The target is a type II toxin-antitoxin system VapC family toxin from a Chloroflexota bacterium.

Target sequence, possibly a single domain of the protein: MTAYIDSSAILAIEFREDGYQGVLDRIGEHEDIVASNLVEAEIRAATAREQRTFNQPLHSNITWIYTNRPLTNEFDRVLRVGYLRGADLWHVAVALYASPDPSQISFITLDTRQRNVARELGFQT

Starting minibinder: DETLERVLGEHKAMRKEIIEEYKEQMATGKSPQGLNKEEMIAFFKTRMTNITKPINFVKALMASQ

In silico complex, binder last:
Amino acid sequence: MTAYIDSSAILAIEFREDGYQGVLDRIGEHEDIVASNLVEAEIRAATAREQRTFNQPLHSNITWIYTNRPLTNEFDRVLRVGYLRGADLWHVAVALYASPDPSQISFITLDTRQRNVARELGFQT
Amino acid sequence: DETLERVLGEHKAMRKEIIEEYKEQMATGKSPQGLNKEEMIAFFKTRMTNITKPINFVKALMASQ
Repeated sequence: MTAYIDSSAILAIEFREDGYQGVLDRIGEHEDIVASNLVEAEIRAATAREQRTFNQPLHSNITWIYTNRPLTNEFDRVLRVGYLRGADLWHVAVALYASPDPSQISFITLDTRQRNVARELGFQT
Repeated sequence: DETLERVLGEHKAMRKEIIEEYKEQMATGKSPQGLNKEEMIAFFKTRMTNITKPINFVKALMASQ
């Protein structure tokens, strides 16, 4: 089973925020962890703001998704289900791009609105 | 950390299950994905490579503290 991981889940582990143990358990249930490169940007920004060094081994252990076309159709599918702001919309759209059948992918996030939209699309949450 | 130990134990068990699955499919020649022998070898090699990534990911995040 593959899981798309959102930056909120990664940051909860790194900063030991409430719920981080549950994220570790979810990661442990999967054979592969995927993310779009926006996740790297979000993690690097948060790490720099907290004056920490970016965790380079983290980069080496995510399977990165690089899109080769606009995700116009994926954005439309997501927004028909519910509103998400741009970054959150992008993450769900990339997950659809990576697997047009959402039932085959978990979407790991601590953002409730994002999780609800992903669940309605058929992702495992 | 008890959570990390639990996650590592679960992944060790998952790794063993994948190896047993591979052995059975190679012995019977039957693939649920309809793969031939060469495709089965490549499929399981990829799974075994990928399964190390979530663990190394967790270790890297926990060690940053």

All structures and changes in binding described here came from a computational model assessing predicted interfaces, and none was measured.

The first candidate, R6→K, ranked level with the starting design, which remained the baseline. In the binder's first helix, R6 had formed a salt bridge with target D25. Lysine kept the positive charge, which may explain the tolerance, but the complex was modelled too uncertainly to show whether the bridge survived.

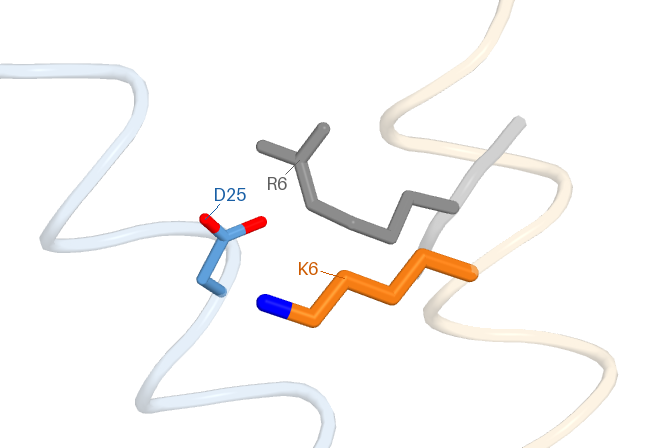
R6→K beside target D25, with the old side chain in gray, the new one in orange and target residues in blue. Here and below, any dashes link polar atoms that lie close in one sampled model; the text counts only contacts that most of the models share.

A60→K, in the binder's second helix, underperformed in silico. The alanine had rested against target P57 while its backbone hydrogen-bonded to target N55. No reliable structure emerged for the variant, but a long, charged side chain may have been hard to fit so close to the target.

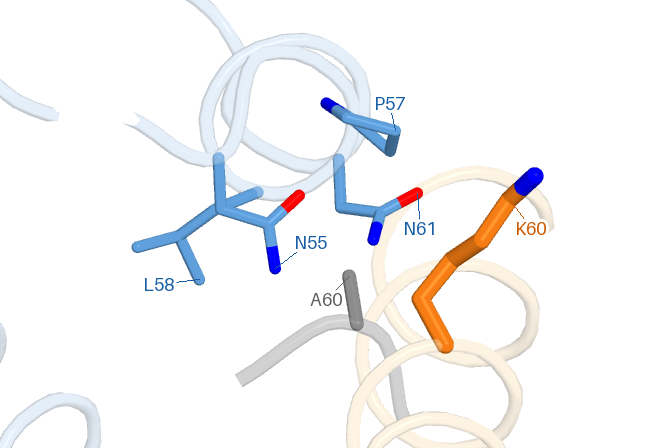
A60→K with target N55, P57, L58 and N61.

T3→V made no appreciable difference to the ranking. Near the start of the first helix, T3 had lain against target Q21 and L24. Valine has nearly the same shape without the hydroxyl, so that group was probably dispensable, although the variant's own contacts could not be resolved.

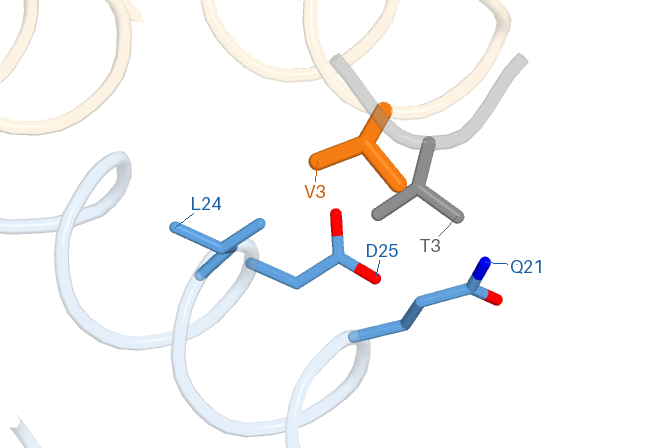
T3→V with target Q21, L24 and D25.

The paired edit R6→E/F57→L was computed to be unfavorable. Glutamate put a negative charge where the binder had paired with target D25. Leucine shrank a second-helix side chain that had been nestled among target I5, I10, I27, L58 and I62. Charge repulsion or a less well filled hydrophobic patch could each have been responsible, and the model gave no dependable placement to tell them apart.

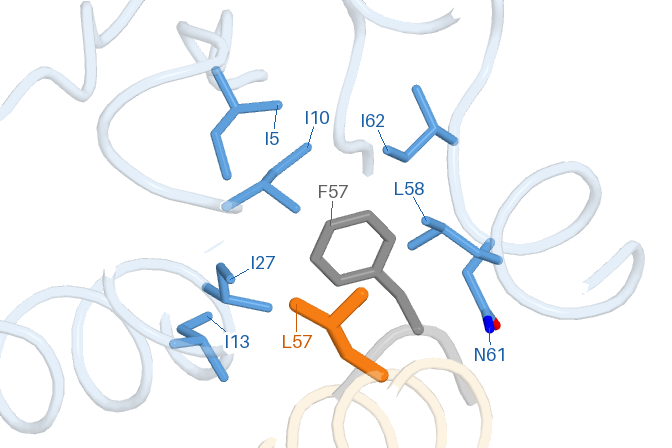
F57→L among target I5, I10, I13, I27, L58, N61 and I62.

With P54→D, the design ranked lower than the baseline. This second-helix proline had sat against target E31, D32 and I33. The variant's position on the target was uncertain, but an aspartate would plausibly have been repelled by the acidic residues and been a poor partner for the isoleucine.

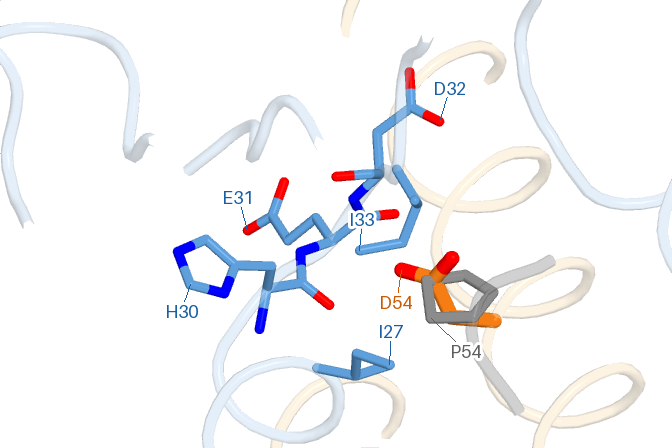
P54→D, laid onto the earlier design's pose, with target I27, H30, E31, D32 and I33.

H11→F outperformed the baseline in silico by a wide margin and replaced it. From the first helix, histidine had touched target G28 and hydrogen-bonded to the backbone of G28 and H30. Phenylalanine gave up those bonds and lay against target I27 and G28. Glycine leaves the surface of a helix exposed, and a nonpolar side chain may have covered that spot better than a polar one.

The rest of the interface shifted too. Binder D1 gained a hydrogen bond to target Y20, and binder L4 met target L24. Binder I51 traded its backbone hydrogen bond with target E31 for a packing contact, while binder P54 lost touch with E31 and binder K53 lost its bond to target T63.

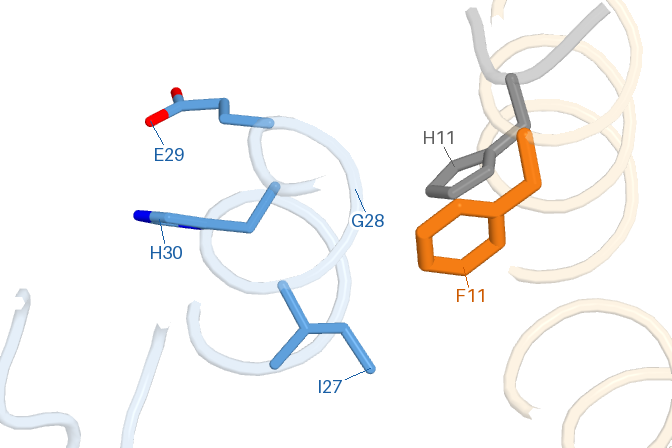
H11→F with target I27, G28, E29 and H30.

L4→W/M14→Q ranked far lower. Both positions lay in the first helix, where L4 had contacted target L24 and M14 had stretched along target E29, H30 and E31. Tryptophan may have been too bulky, or glutamine too polar to stand in for methionine. The prediction was too uncertain to trace the loss to either edit.

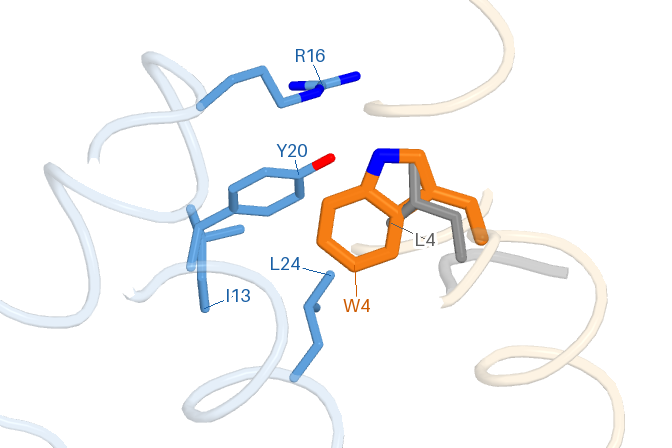
L4→W, laid onto the earlier design's pose, with target I13, R16, Y20 and L24.

R6→N/M14→Y was computed to be strongly unfavorable. Asparagine removed the charge that had paired with target D25, and tyrosine put a rigid ring where flexible methionine had followed target E29 to E31. No trustworthy structure was obtained. Both candidates that replaced M14 had fallen steeply, which suggested that it mattered, but each carried a second edit.

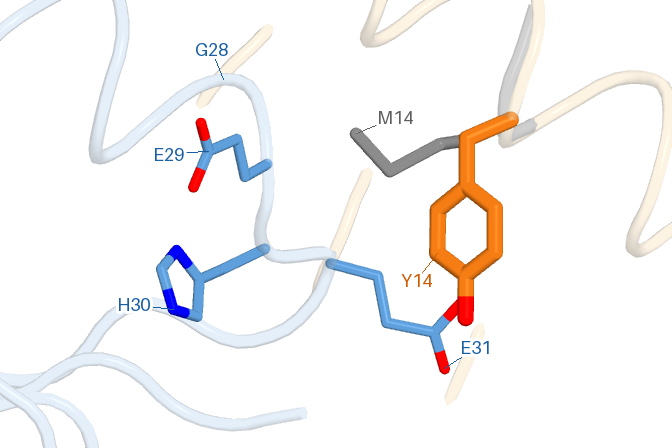
M14→Y, laid onto the earlier design's pose, with target G28, E29, H30 and E31.

V7→I underperformed badly in silico. The first-helix valine had been in contact with target L24, and isoleucine added only a methylene group. A tight fit between the helices might have left no room for it, but the variant could not be placed reliably and the known contacts did not explain so large a loss.

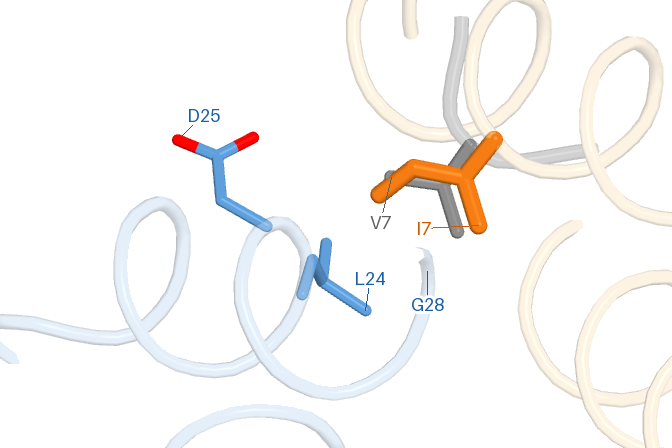
V7→I with target L24, D25 and G28.

R6→K/F11→I ranked about even with the baseline, which was kept. Here lysine did form the salt bridge with target D25. Isoleucine still covered target G28 but no longer reached I27. Elsewhere, binder Q65 gained a hydrogen bond to target R16, while binder D1 lost its bond to target Y20 and binder M14 drew away from target E31. Since R6→K alone had been neutral earlier, position 11 seemed to need a hydrophobic side chain more than an aromatic ring.

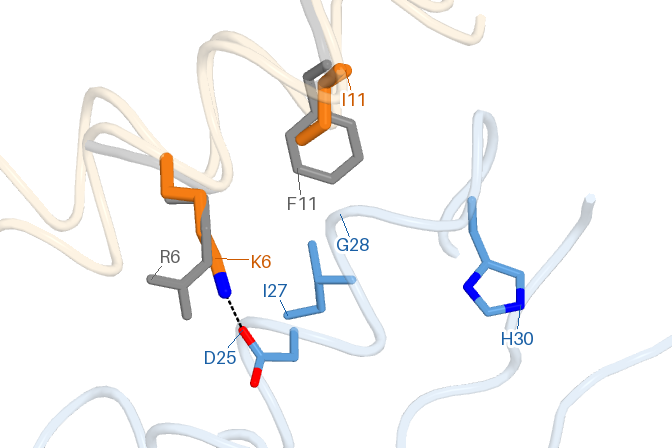
R6→K/F11→I with target D25, I27, G28 and H30.

The model computed L4→Y to be unfavorable. Leucine had touched only target L24, whereas tyrosine also reached Y20 and R16 and hydrogen-bonded to the latter. Binder Q65 gained a hydrogen bond to R16 as well. These added contacts did not account for the drop, though it fitted the possibility, raised by the tryptophan candidate, that large rings suited position 4 poorly.

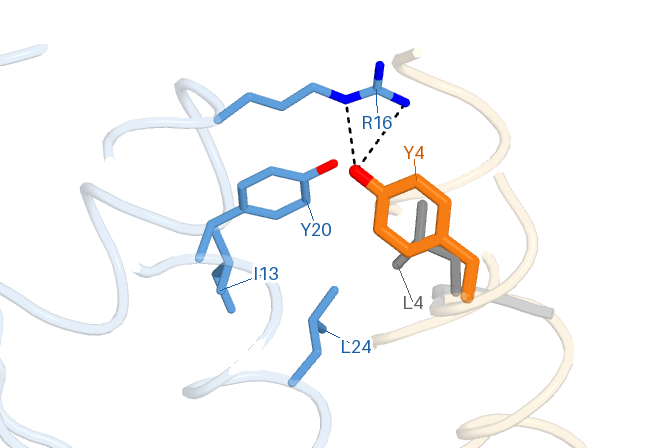
L4→Y with target I13, R16, Y20 and L24.

K53→T left the ranking essentially unchanged and was not adopted. Lysine in the second helix had leaned on target N61, and threonine touched both N61 and I62. Contacts also appeared between binder F11 and target I33, binder F57 and target N61, and binder L61 and target R16. They brought no predicted benefit, but the position evidently did not need its length or charge.

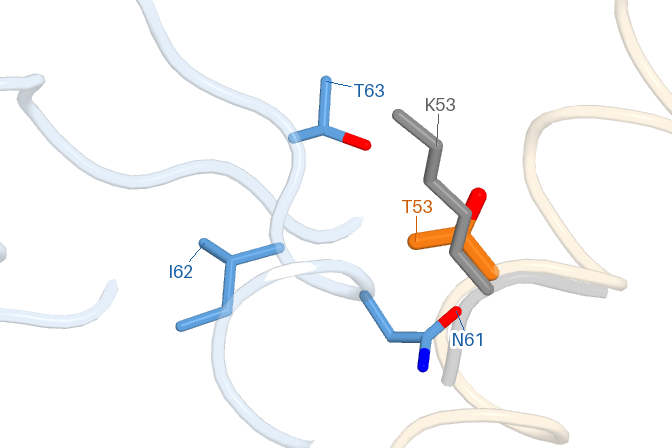
K53→T with target N61, I62 and T63.

R47→P ranked far below the baseline. The arginine had formed a salt bridge with target E31 from the second helix. Proline removed that charge and, lacking a backbone amide hydrogen, may also have distorted the helix. Without a credible model of the complex, the two effects could not be separated.

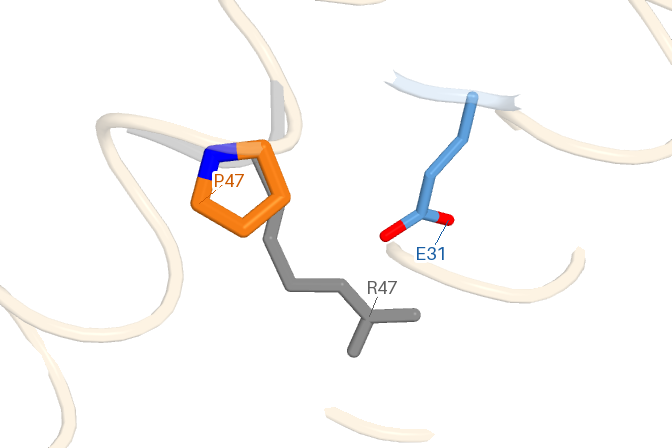
R47→P, laid onto the earlier design's pose, with target E31.

E10→K was computed to be favorable and became the baseline. The first-helix glutamate had only grazed target G28, and lysine made similarly faint contact with G28 and D25. No salt bridge appeared at this position, and binder Q65 stopped leaning on target R16. The gain may have come from longer-range electrostatics, since a positive charge replaced a negative one near a target surface bearing D25, E29 and E31.

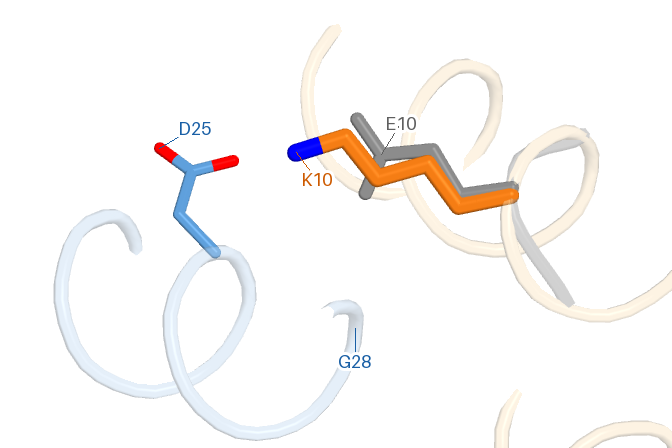
E10→K with target D25 and G28.

M40→I/P54→L outperformed that baseline in silico, and both edits were carried forward. Position 40, in the second helix, had no consistent contact with the target before or after. At position 54, proline had been touching only target I33, while leucine reached E31 as well. Binder L61 also gained contact with target E14, and binder N56 lost contact with target N61. Leucine may have filled the space better and favored a regular helix, but neither edit was tested alone, so an indirect effect of I40 remained possible.

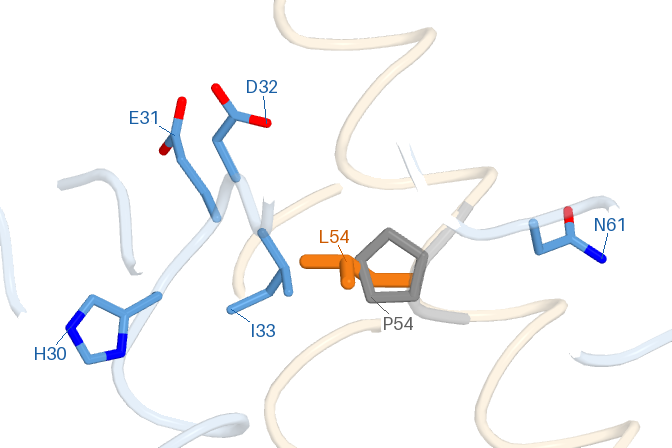
P54→L with target H30, E31, D32, I33 and N61.

For V7→L, the ranking held steady and the baseline stayed. Leucine met target L24 just as valine had. Binder K10 settled against target G28 and hydrogen-bonded to its backbone, while binder M14 lost contact with target E29. Leucine and isoleucine are the same size, so the earlier loss with isoleucine more likely reflected shape than bulk.

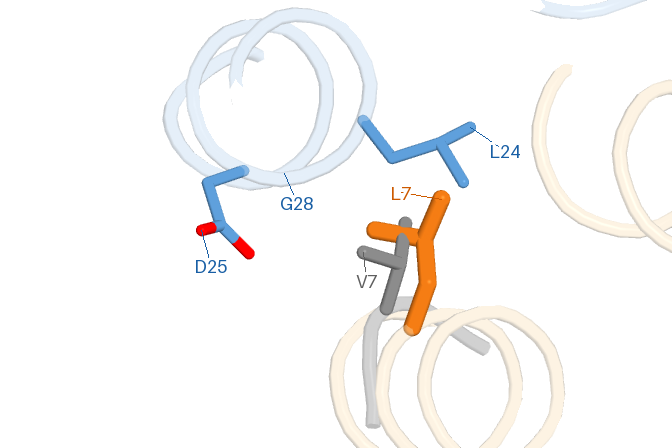
V7→L with target L24, D25 and G28.

K53→S was computed to be neutral and was set aside. In this baseline, lysine had again been hydrogen-bonded to target T63, whereas serine touched N61 instead. Binder D1 also lost a salt bridge that it had been making with target R16. Together with the threonine result, this suggested that the bond to T63 contributed little.

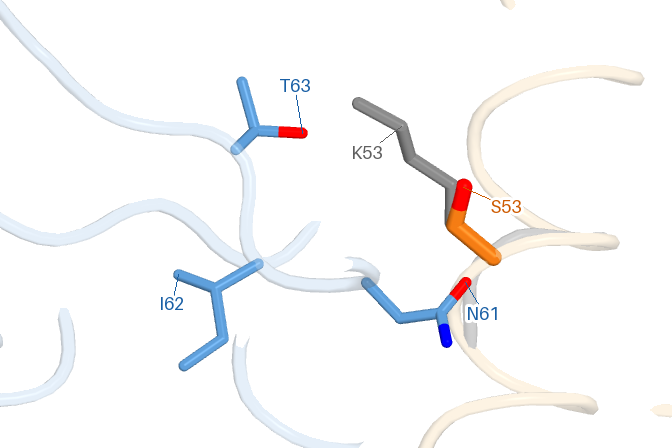
K53→S with target N61, I62 and T63.

R6→D/K10→R underperformed heavily in silico. Aspartate lost the salt bridge to target D25 and found no lasting partner, although R10 lay against target G28 and hydrogen-bonded to its backbone. The start of the helix also shifted: binder E2 came close to the like-charged D25, D1 lost its links to target R16 and Y20, and T3 left target Q21. New contacts from binder N56 to target N61 and binder Q65 to target R16 did not compensate. Repulsion around D25 was a plausible cause, though the edits were not separated.

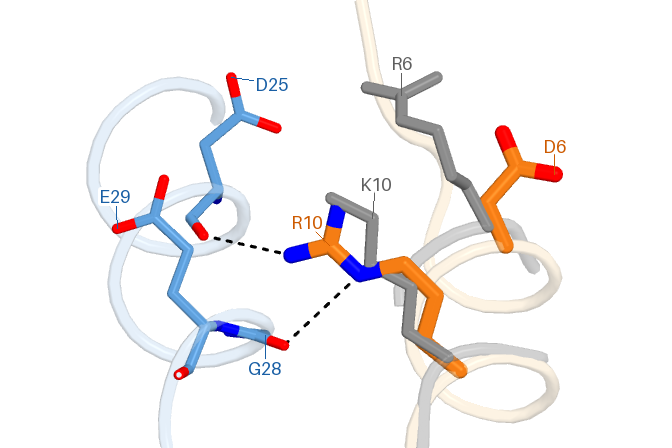
R6→D/K10→R with target D25, G28 and E29.

R6→H ranked neither higher nor lower and was not kept. Histidine only brushed target D25, so the salt bridge disappeared at no evident cost. The bridge was therefore probably dispensable in this baseline, and the losses with acidic residues here may have come from repulsion or from the accompanying edits.

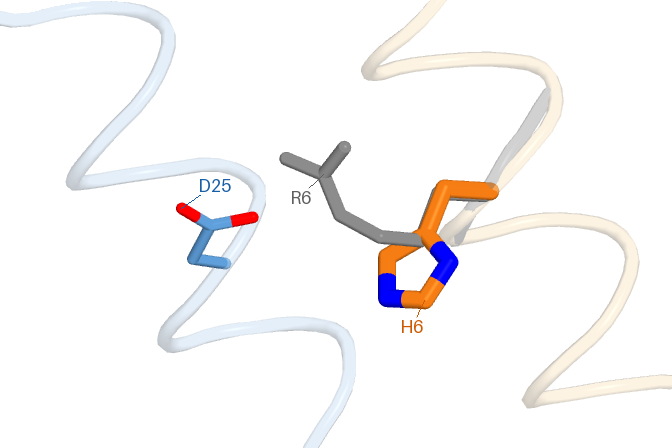
R6→H beside target D25.

The best design overall carried E10→K/H11→F/M40→I/P54→L. It ranked far higher than the starting design, and its interface was predicted with confidence.

Final sequence: DETLERVLGKFKAMRKEIIEEYKEQMATGKSPQGLNKEEIIAFFKTRMTNITKLINFVKALMASQ

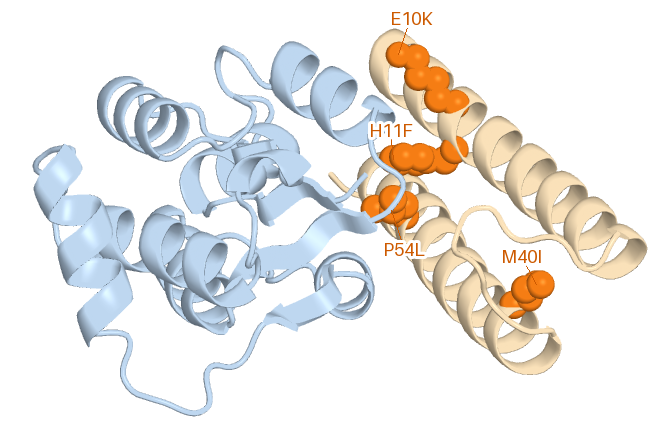
The whole final complex, with the target in pale blue, the binder in pale orange and the side chains that differ from the start as orange spheres.

The predictions favored a binder with nonpolar side chains along both helices. The clearest preference was at binder position 11, over target I27 and G28, where phenylalanine far outranked histidine and isoleucine appeared to serve about as well. In the first helix, L4 and V7 covered target L24, with leucine also accepted at 7, and M14 lay along target E29 and H30. In the second, L54 met target E31 and I33, F57 met target I13, L58 and I62, and L61 met target I13, E14 and L58, with the small A60 against target P57 and L58. The evidence for M14, L54 and F57 came from paired edits, and L61 was never varied.

Around those contacts, the predictions favored positive charge facing the target's acidic residues, with lysine at binder position 10 and arginine retained at 47 opposite target E31. Position 6 accepted arginine, lysine or histidine, position 3 threonine or valine, and position 53 lysine, threonine or serine. The single edits to avoid were tyrosine at 4, isoleucine at 7, proline at 47, aspartate at 54 and lysine at 60. Less certainly, the model also disfavored tryptophan at 4, an acid or asparagine at 6, glutamine or tyrosine at 14, and leucine at 57. Extra contacts or hydrogen bonds alone were a poor guide to predicted binding.